# Fitting an antibody to a bacterial PH domain, one candidate at a time

## The starting design and how it sits

The target is a PH domain-containing protein from Micromonospora, and the binder is an antibody Fv, a heavy-chain and a light-chain variable domain. Every structure and every binding outcome here was computed by a structure prediction model that scores interfaces; nothing was measured in a laboratory.

Target sequence: MASTALTADHLHIRFTAGERMWIRREHLTVPLTAVRDATAVTEPLRLARGARSGLAVSGFVKIGTWGVLGGPRQLVSARAGQPGLHLTVDRAVTGYDEILLSDPTAPTVADAIRHATRSRP

Starting design: VH: EVQLQQPGPVLVKPGASVRMSCKASGYTFTDYPMNWVKQSHGKSLEWIGIILPDDGRTKYNQKFKGKATLTVDTSSSTAYMELNSLTSEDSAVYYCTRMHFAINPENQTAYWGQGTSVTVSS VL: DVVLTQTPLSLPVNIGDQASISCKSTKSLVDSYGNTYLDWYLQKPGQSPQLLIYLGSNRASGVPDRFSGSGSGTDFTLKISRVEAEDLGVYYCFQHADNFTFGSGTKLEIK

Residues are numbered sequentially along each chain. In the modelled complex, heavy-chain CDR-H1 rests on a target helix, with D31 and Y32 touching target T16, A17, G18 and M21. CDR-H2 covers target F60 and R79: I50, L52, R57 and K59 pack there, while D54 and D55 form salt bridges with R79. In CDR-H3, F101 and A102 pack on target W22. The light chain covers the neighboring strands, with Y33 on target A51 and L69, Y37 and H96 at R52, and F100 on V57.

Each candidate below is built on the incumbent, the best design so far.

## CDR-H1 and CDR-H2 on the target helix and F60

Problem: What happens if three heavy-chain contact residues become isoleucine, with the mutations Y to I at position 32, L to I at position 52 and K to I at position 59?

Solution: The candidate is strongly disfavored by the calculation, and the incumbent stays. Y32 had packed on target A17, G18 and M21, L52 on F60, V61 and R79, and K59 on F60 while hydrogen-bonding to the backbone of S58. The model finds no reliable placement for the replacements. One likely factor is that isoleucine cannot make lysine's hydrogen bond, though the three changes cannot be separated.

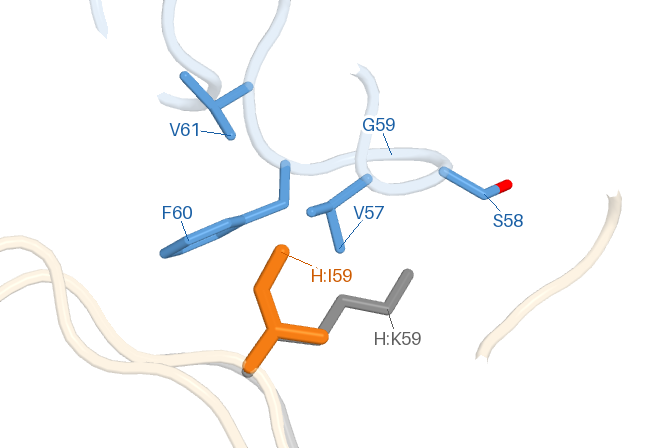
Heavy-chain K to I at position 59, drawn in the earlier pose near target S58 and F60, with the old side chain gray, the new one orange and the target's residues blue. These views use one predicted model apiece and draw its polar contacts as dashes; the description keeps to bonds found in a majority of the models.

Problem: Can polar or charged side chains serve here, with I to R at heavy-chain position 50, D to N at light-chain position 31 and Y to T at light-chain position 33?

Solution: Predicted binding is much weaker, so nothing is carried forward. Heavy-chain I50 had packed on target F60 and light-chain Y33 on A51 and L69, while light-chain D31 made only slight contact with A51. No trustworthy pose emerges for the trio. Arginine's charge probably suits the nonpolar F60 less well than isoleucine does, but the blame may be shared.

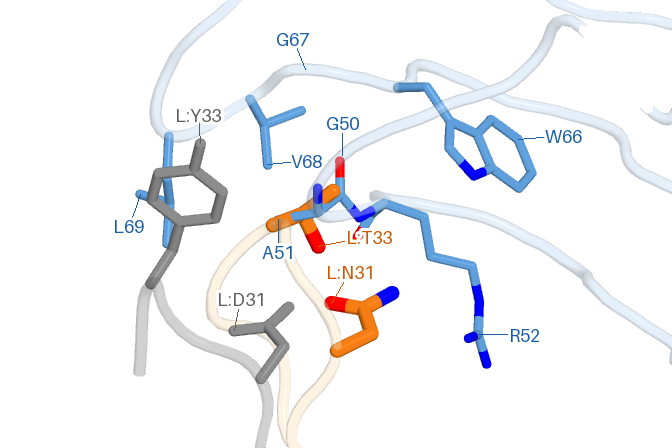
Light-chain Y to T at position 33 and D to N at position 31, drawn in the earlier pose near target A51 and L69.

## CDR-H3 and the target's R24 and R79

Problem: Does one added negative charge matter in CDR-H3, from N to D at heavy-chain position 107?

Solution: The mutation is predicted to be harmful, and the incumbent is unchanged. N107 had no steady contact with the target, and the model is unsure where the aspartate version sits. The contacts do not explain this result.

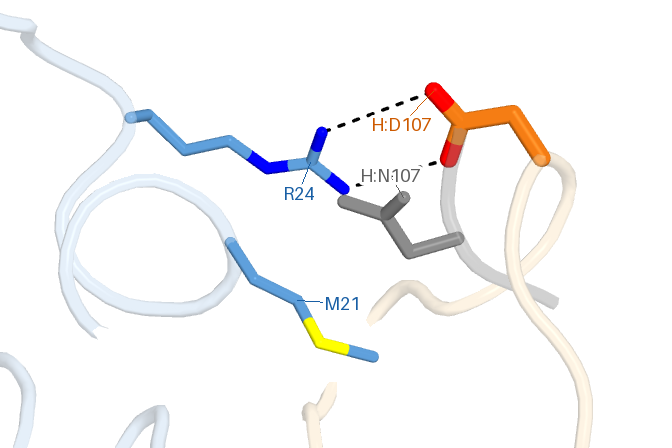
Heavy-chain N to D at position 107, shown with target M21 and R24.

Problem: How does the heavy chain take D to Y at position 54, F to I at position 101 and N to R at position 104 together?

Solution: This candidate is predicted to bind more weakly and is dropped. D54 had formed a salt bridge with target R79, F101 had packed on W22 and L55, and N104 on R24. The new side chains have no dependable modelled position. Tyrosine cannot replace aspartate's charge pairing with R79, which may be part of the cost, but no single mutation can be singled out.

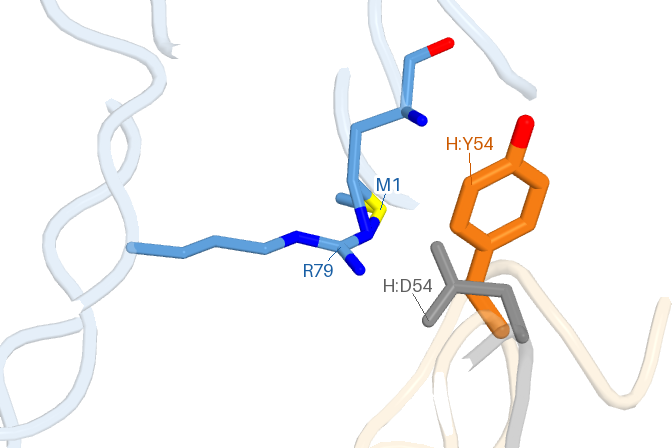
Heavy-chain D to Y at position 54, drawn in the earlier pose near target M1 and R79.

## CDR-H1 and the light-chain edge

Problem: Could CDR-H1 work with Y to R at heavy-chain position 32 and P to T at heavy-chain position 33?

Solution: The pair is predicted to be very harmful, and the incumbent holds. Y32 had packed on target A17, G18 and M21, while P33 only grazed L55. With both changed, the predicted placement is unreliable. These contacts alone do not show which mutation matters.

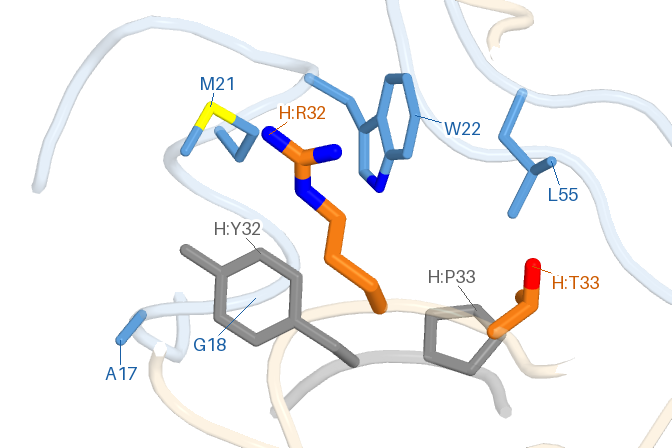
Heavy-chain Y to R at position 32 and P to T at position 33, shown with target A17, M21, W22 and L55.

Problem: Is the tyrosine ring at light-chain position 33 needed, or will Y to G do?

Solution: The calculation disfavors glycine, and Y33 remains. The tyrosine had packed on target A51 and L69; the variant gets no confident placement. Because this mutation stands alone, the cost belongs to it, and the likely reason is that glycine has no side chain to cover those nonpolar residues.

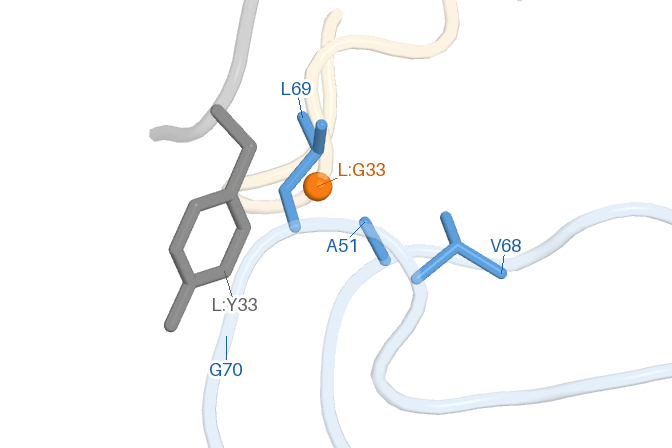
Light-chain Y to G at position 33, drawn in the earlier pose near target A51 and L69.

## CDR-H2 over target F60

Problem: What do L to P at heavy-chain position 52 and Y to F at light-chain position 37 do together?

Solution: Predicted binding is far weaker, and both mutations are discarded. L52 had packed on target F60, V61 and R79. Light-chain Y37 had packed on R52 and hydrogen-bonded to its backbone. The model cannot settle the new complex. Phenylalanine lacks the hydroxyl needed for that hydrogen bond, which may contribute, but the proline could matter as much or more.

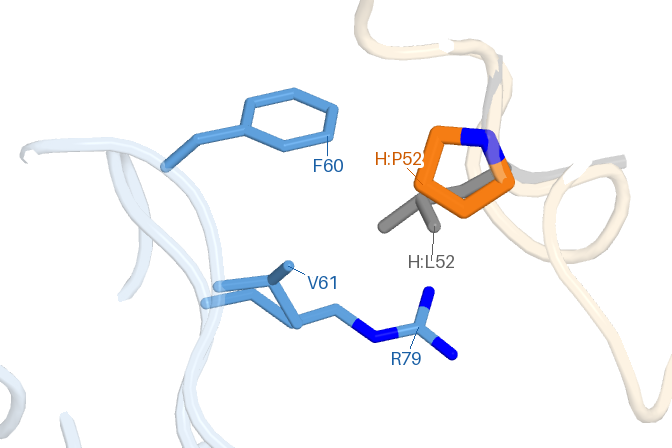
Heavy-chain L to P at position 52, drawn in the earlier pose near target F60, V61 and R79.

Problem: Will the interface accept I to P at heavy-chain position 50, N to T at heavy-chain position 104 and D to I at light-chain position 31?

Solution: The calculation strongly disfavors this candidate, so the incumbent survives. Heavy-chain I50 had packed on target F60 and N104 on R24, while light-chain D31 scarcely met A51. None of the replacements is placed with confidence. Proline's rigid ring may disturb the loop beneath F60, but the other two mutations could also contribute.

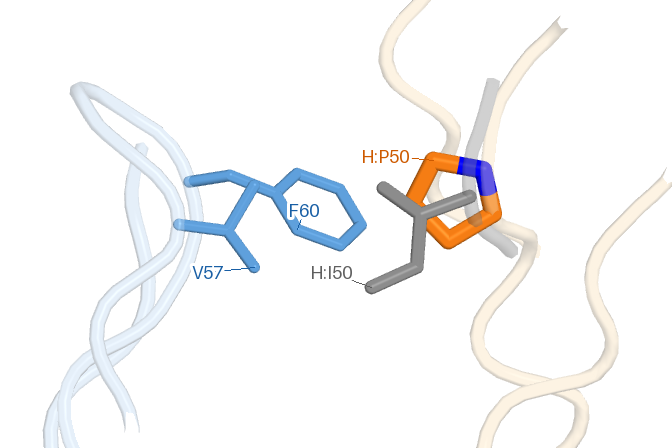
Heavy-chain I to P at position 50, shown with target V57 and F60.

## Heavy-chain position 32 and its surroundings

Problem: What does Y to R at heavy-chain position 32 do by itself, with P33 left in place?

Solution: It is predicted to bind more tightly and becomes the new incumbent. The pose shifts: Y32 had packed on target A17, G18 and M21, whereas R32 packs on W22. D31 gains a backbone hydrogen bond to W22, and F101 gains a backbone-to-backbone one with A56. In exchange, K59 loses its bond to S58, I103 its contact with S53 and N104 its contact with R24. The gain probably reflects the whole new placement rather than arginine's own contact. It also suggests that P to T at position 33 did the damage when the two were paired.

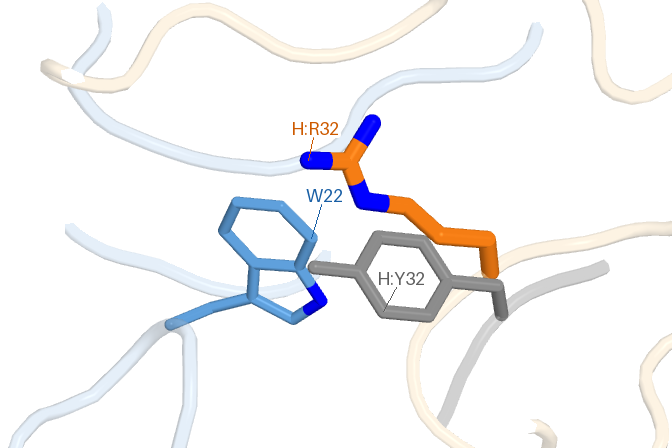
Heavy-chain Y to R at position 32, with the old binder laid onto the new pose beside target W22.

Problem: Can the incumbent take R to P at heavy-chain position 32 and R to N at heavy-chain position 57?

Solution: The pair is predicted to be severely harmful, and both arginines stay. R32 had packed on target W22; R57 had packed on F60, R79 and Q82, despite lying near the like charge of R79. The variant has no believable pose. Both replacements are shorter than arginine, so lost reach is a plausible cause, though the mutations remain entangled.

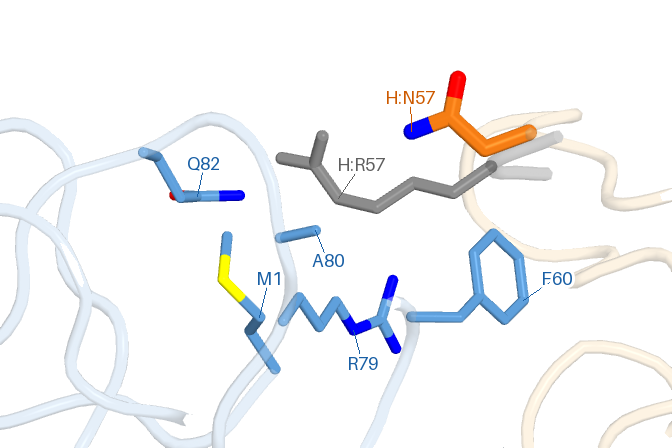
Heavy-chain R to N at position 57, shown with target F60, R79 and Q82.

Problem: How does the heavy chain respond to D to E at position 31 and R to L at position 57?

Solution: Predicted binding is stronger, and both mutations are carried forward. E31 keeps the backbone hydrogen bond to target W22 and the packing on M21, and adds G18. L57 still packs on F60 and R79 but gives up Q82, and F101 loses a backbone hydrogen bond to R52. Leucine removes a positive charge from beside R79, which may help, but the two mutations were not tested apart.

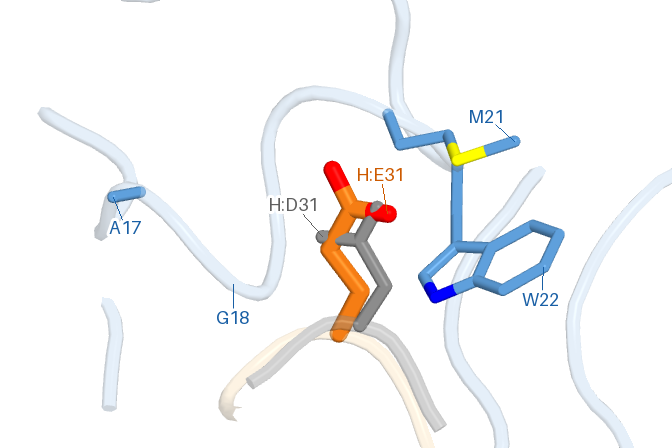
Heavy-chain D to E at position 31, shown with target G18, M21 and W22.

## CDR-H3 beside CDR-H1

Problem: Is leucine a fair stand-in for phenylalanine, with F to L at heavy-chain position 101 and A to V at light-chain position 97?

Solution: The candidate is predicted to bind more weakly, and the incumbent stays. F101 had packed on target V57 and shared a backbone-to-backbone hydrogen bond with A56; L101 only skims R52, L55 and A56. Light-chain position 97 touches S58 lightly either way. E31 also loses its bond to W22, although K59 regains one to the backbone of S58. Leucine's smaller, non-aromatic side chain may fill the site less well, but the valine is not cleared.

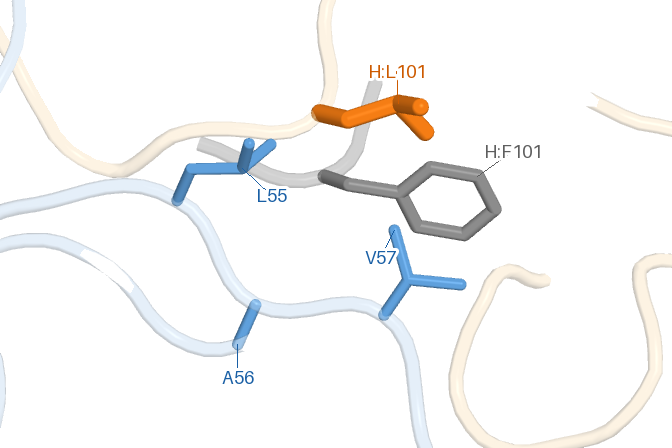
Heavy-chain F to L at position 101, shown with target L55, A56 and V57.

Problem: What follows from R to Y at heavy-chain position 32 and H to V at heavy-chain position 100?

Solution: This is favored by the calculation, and the incumbent now carries both. R32 had packed on target W22 alone; Y32 packs on M21 and W22. Position 100 has no steady target contact before or after, while F101 regains its backbone hydrogen bond to R52. In this shifted pose, tyrosine's aromatic ring seems well suited to M21 and W22, though valine's share is unknown.

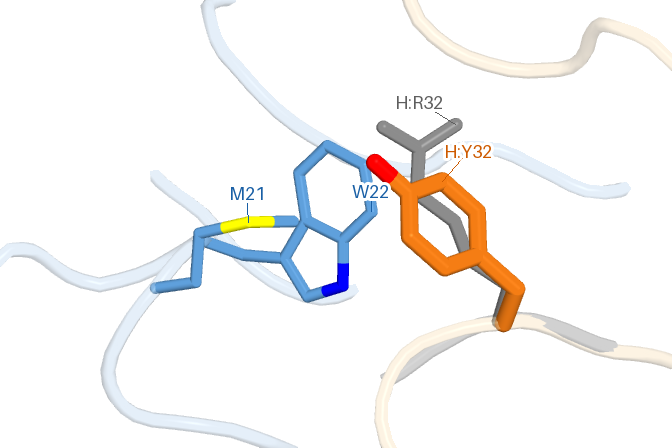
Heavy-chain R to Y at position 32, shown with target M21 and W22.

## CDR-L3 and the loop near target R79

Problem: How much rests on two light-chain aromatics, tested by Y to S at position 37 and F to I at position 100?

Solution: The pair is predicted to be harmless, with binding about the same, and the incumbent is kept. Y37 had only brushed target R52 and S58, and S37 has no steady contact. F100 had packed on V57, which I100 does not. A backbone hydrogen bond to S58 passes from H96 to A97, which may offset some of the loss.

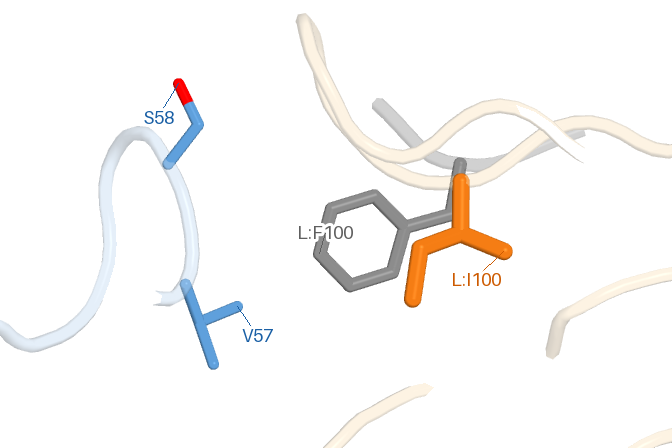
Light-chain F to I at position 100, shown with target V57 and S58.

Problem: Can the design absorb D to G at heavy-chain position 55, together with A to G at position 97 and N to P at position 99 in the light chain?

Solution: The trio is predicted to be helpful and is adopted. D55 had formed a salt bridge with target R79, and G55 has no steady contact. Light-chain position 97 still only grazes S58, and position 99 touches nothing steadily before or after. Elsewhere, L52 gains packing on R79 and K59 a hydrogen bond to the backbone of G59, while F101 loses its bond to R52. D54 still pairs with R79, which may make the second aspartate dispensable; the contacts do not say which mutation helps.

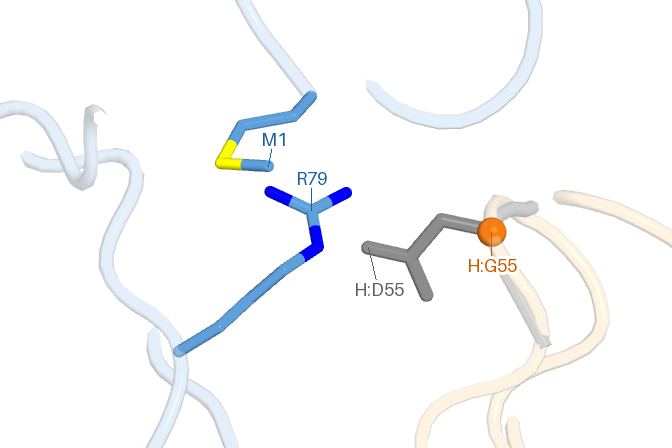
Heavy-chain D to G at position 55, shown with target M1 and R79.

## The finished complex

Final design: VH: EVQLQQPGPVLVKPGASVRMSCKASGYTFTEYPMNWVKQSHGKSLEWIGIILPDGGLTKYNQKFKGKATLTVDTSSSTAYMELNSLTSEDSAVYYCTRMVFAINPENQTAYWGQGTSVTVSS VL: DVVLTQTPLSLPVNIGDQASISCKSTKSLVDSYGNTYLDWYLQKPGQSPQLLIYLGSNRASGVPDRFSGSGSGTDFTLKISRVEAEDLGVYYCFQHGDPFTFGSGTKLEIK

This last incumbent is the overall best, with predicted binding far stronger than the starting design's and a confidently modelled interface. It keeps E31, L57, V100 and G55 in the heavy chain and G97 and P99 in the light chain. Heavy-chain position 32 is tyrosine again, now in a different pose.

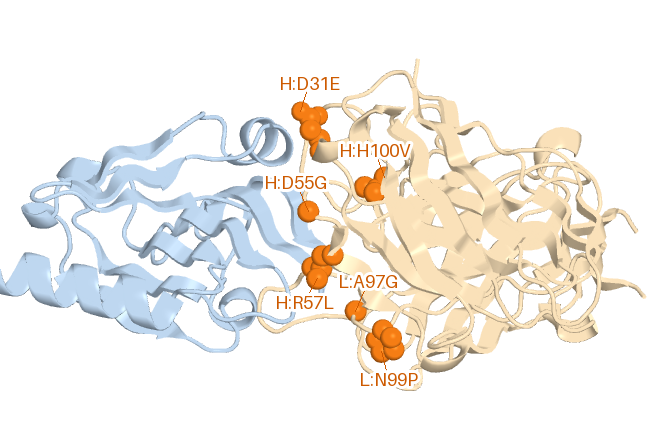
The whole final complex, with the target pale blue, the binder pale orange and the side chains that differ from the start as orange spheres.

## What this target wants from a binder

The predictions favor a heavy chain that does most of the work. Near target M21 and W22, they favor tyrosine at position 32 in the final pose; arginine also helped on the way there, while isoleucine and proline appeared only in losing combinations. P33 is worth keeping, since threonine beside R32 turned a predicted gain into a large loss.

Around target F60 and R79, the favored pattern is nonpolar side chains at heavy-chain positions 50, 52 and 57, lysine at 59 and one aspartate at 54 to pair with R79. Proline at 50 or 52, arginine at 50 and tyrosine at 54 all came with losses, though always in company. Phenylalanine at 101 looks preferable to isoleucine or leucine, with the same caution.

On the light chain, the clearest need is an aromatic Y33, because glycine alone was costly. Positions 37 and 100 look more forgiving in the later pose. Finally, N107 deserves respect despite its lack of contact: aspartate there was predicted to be harmful, for reasons the contacts do not reveal.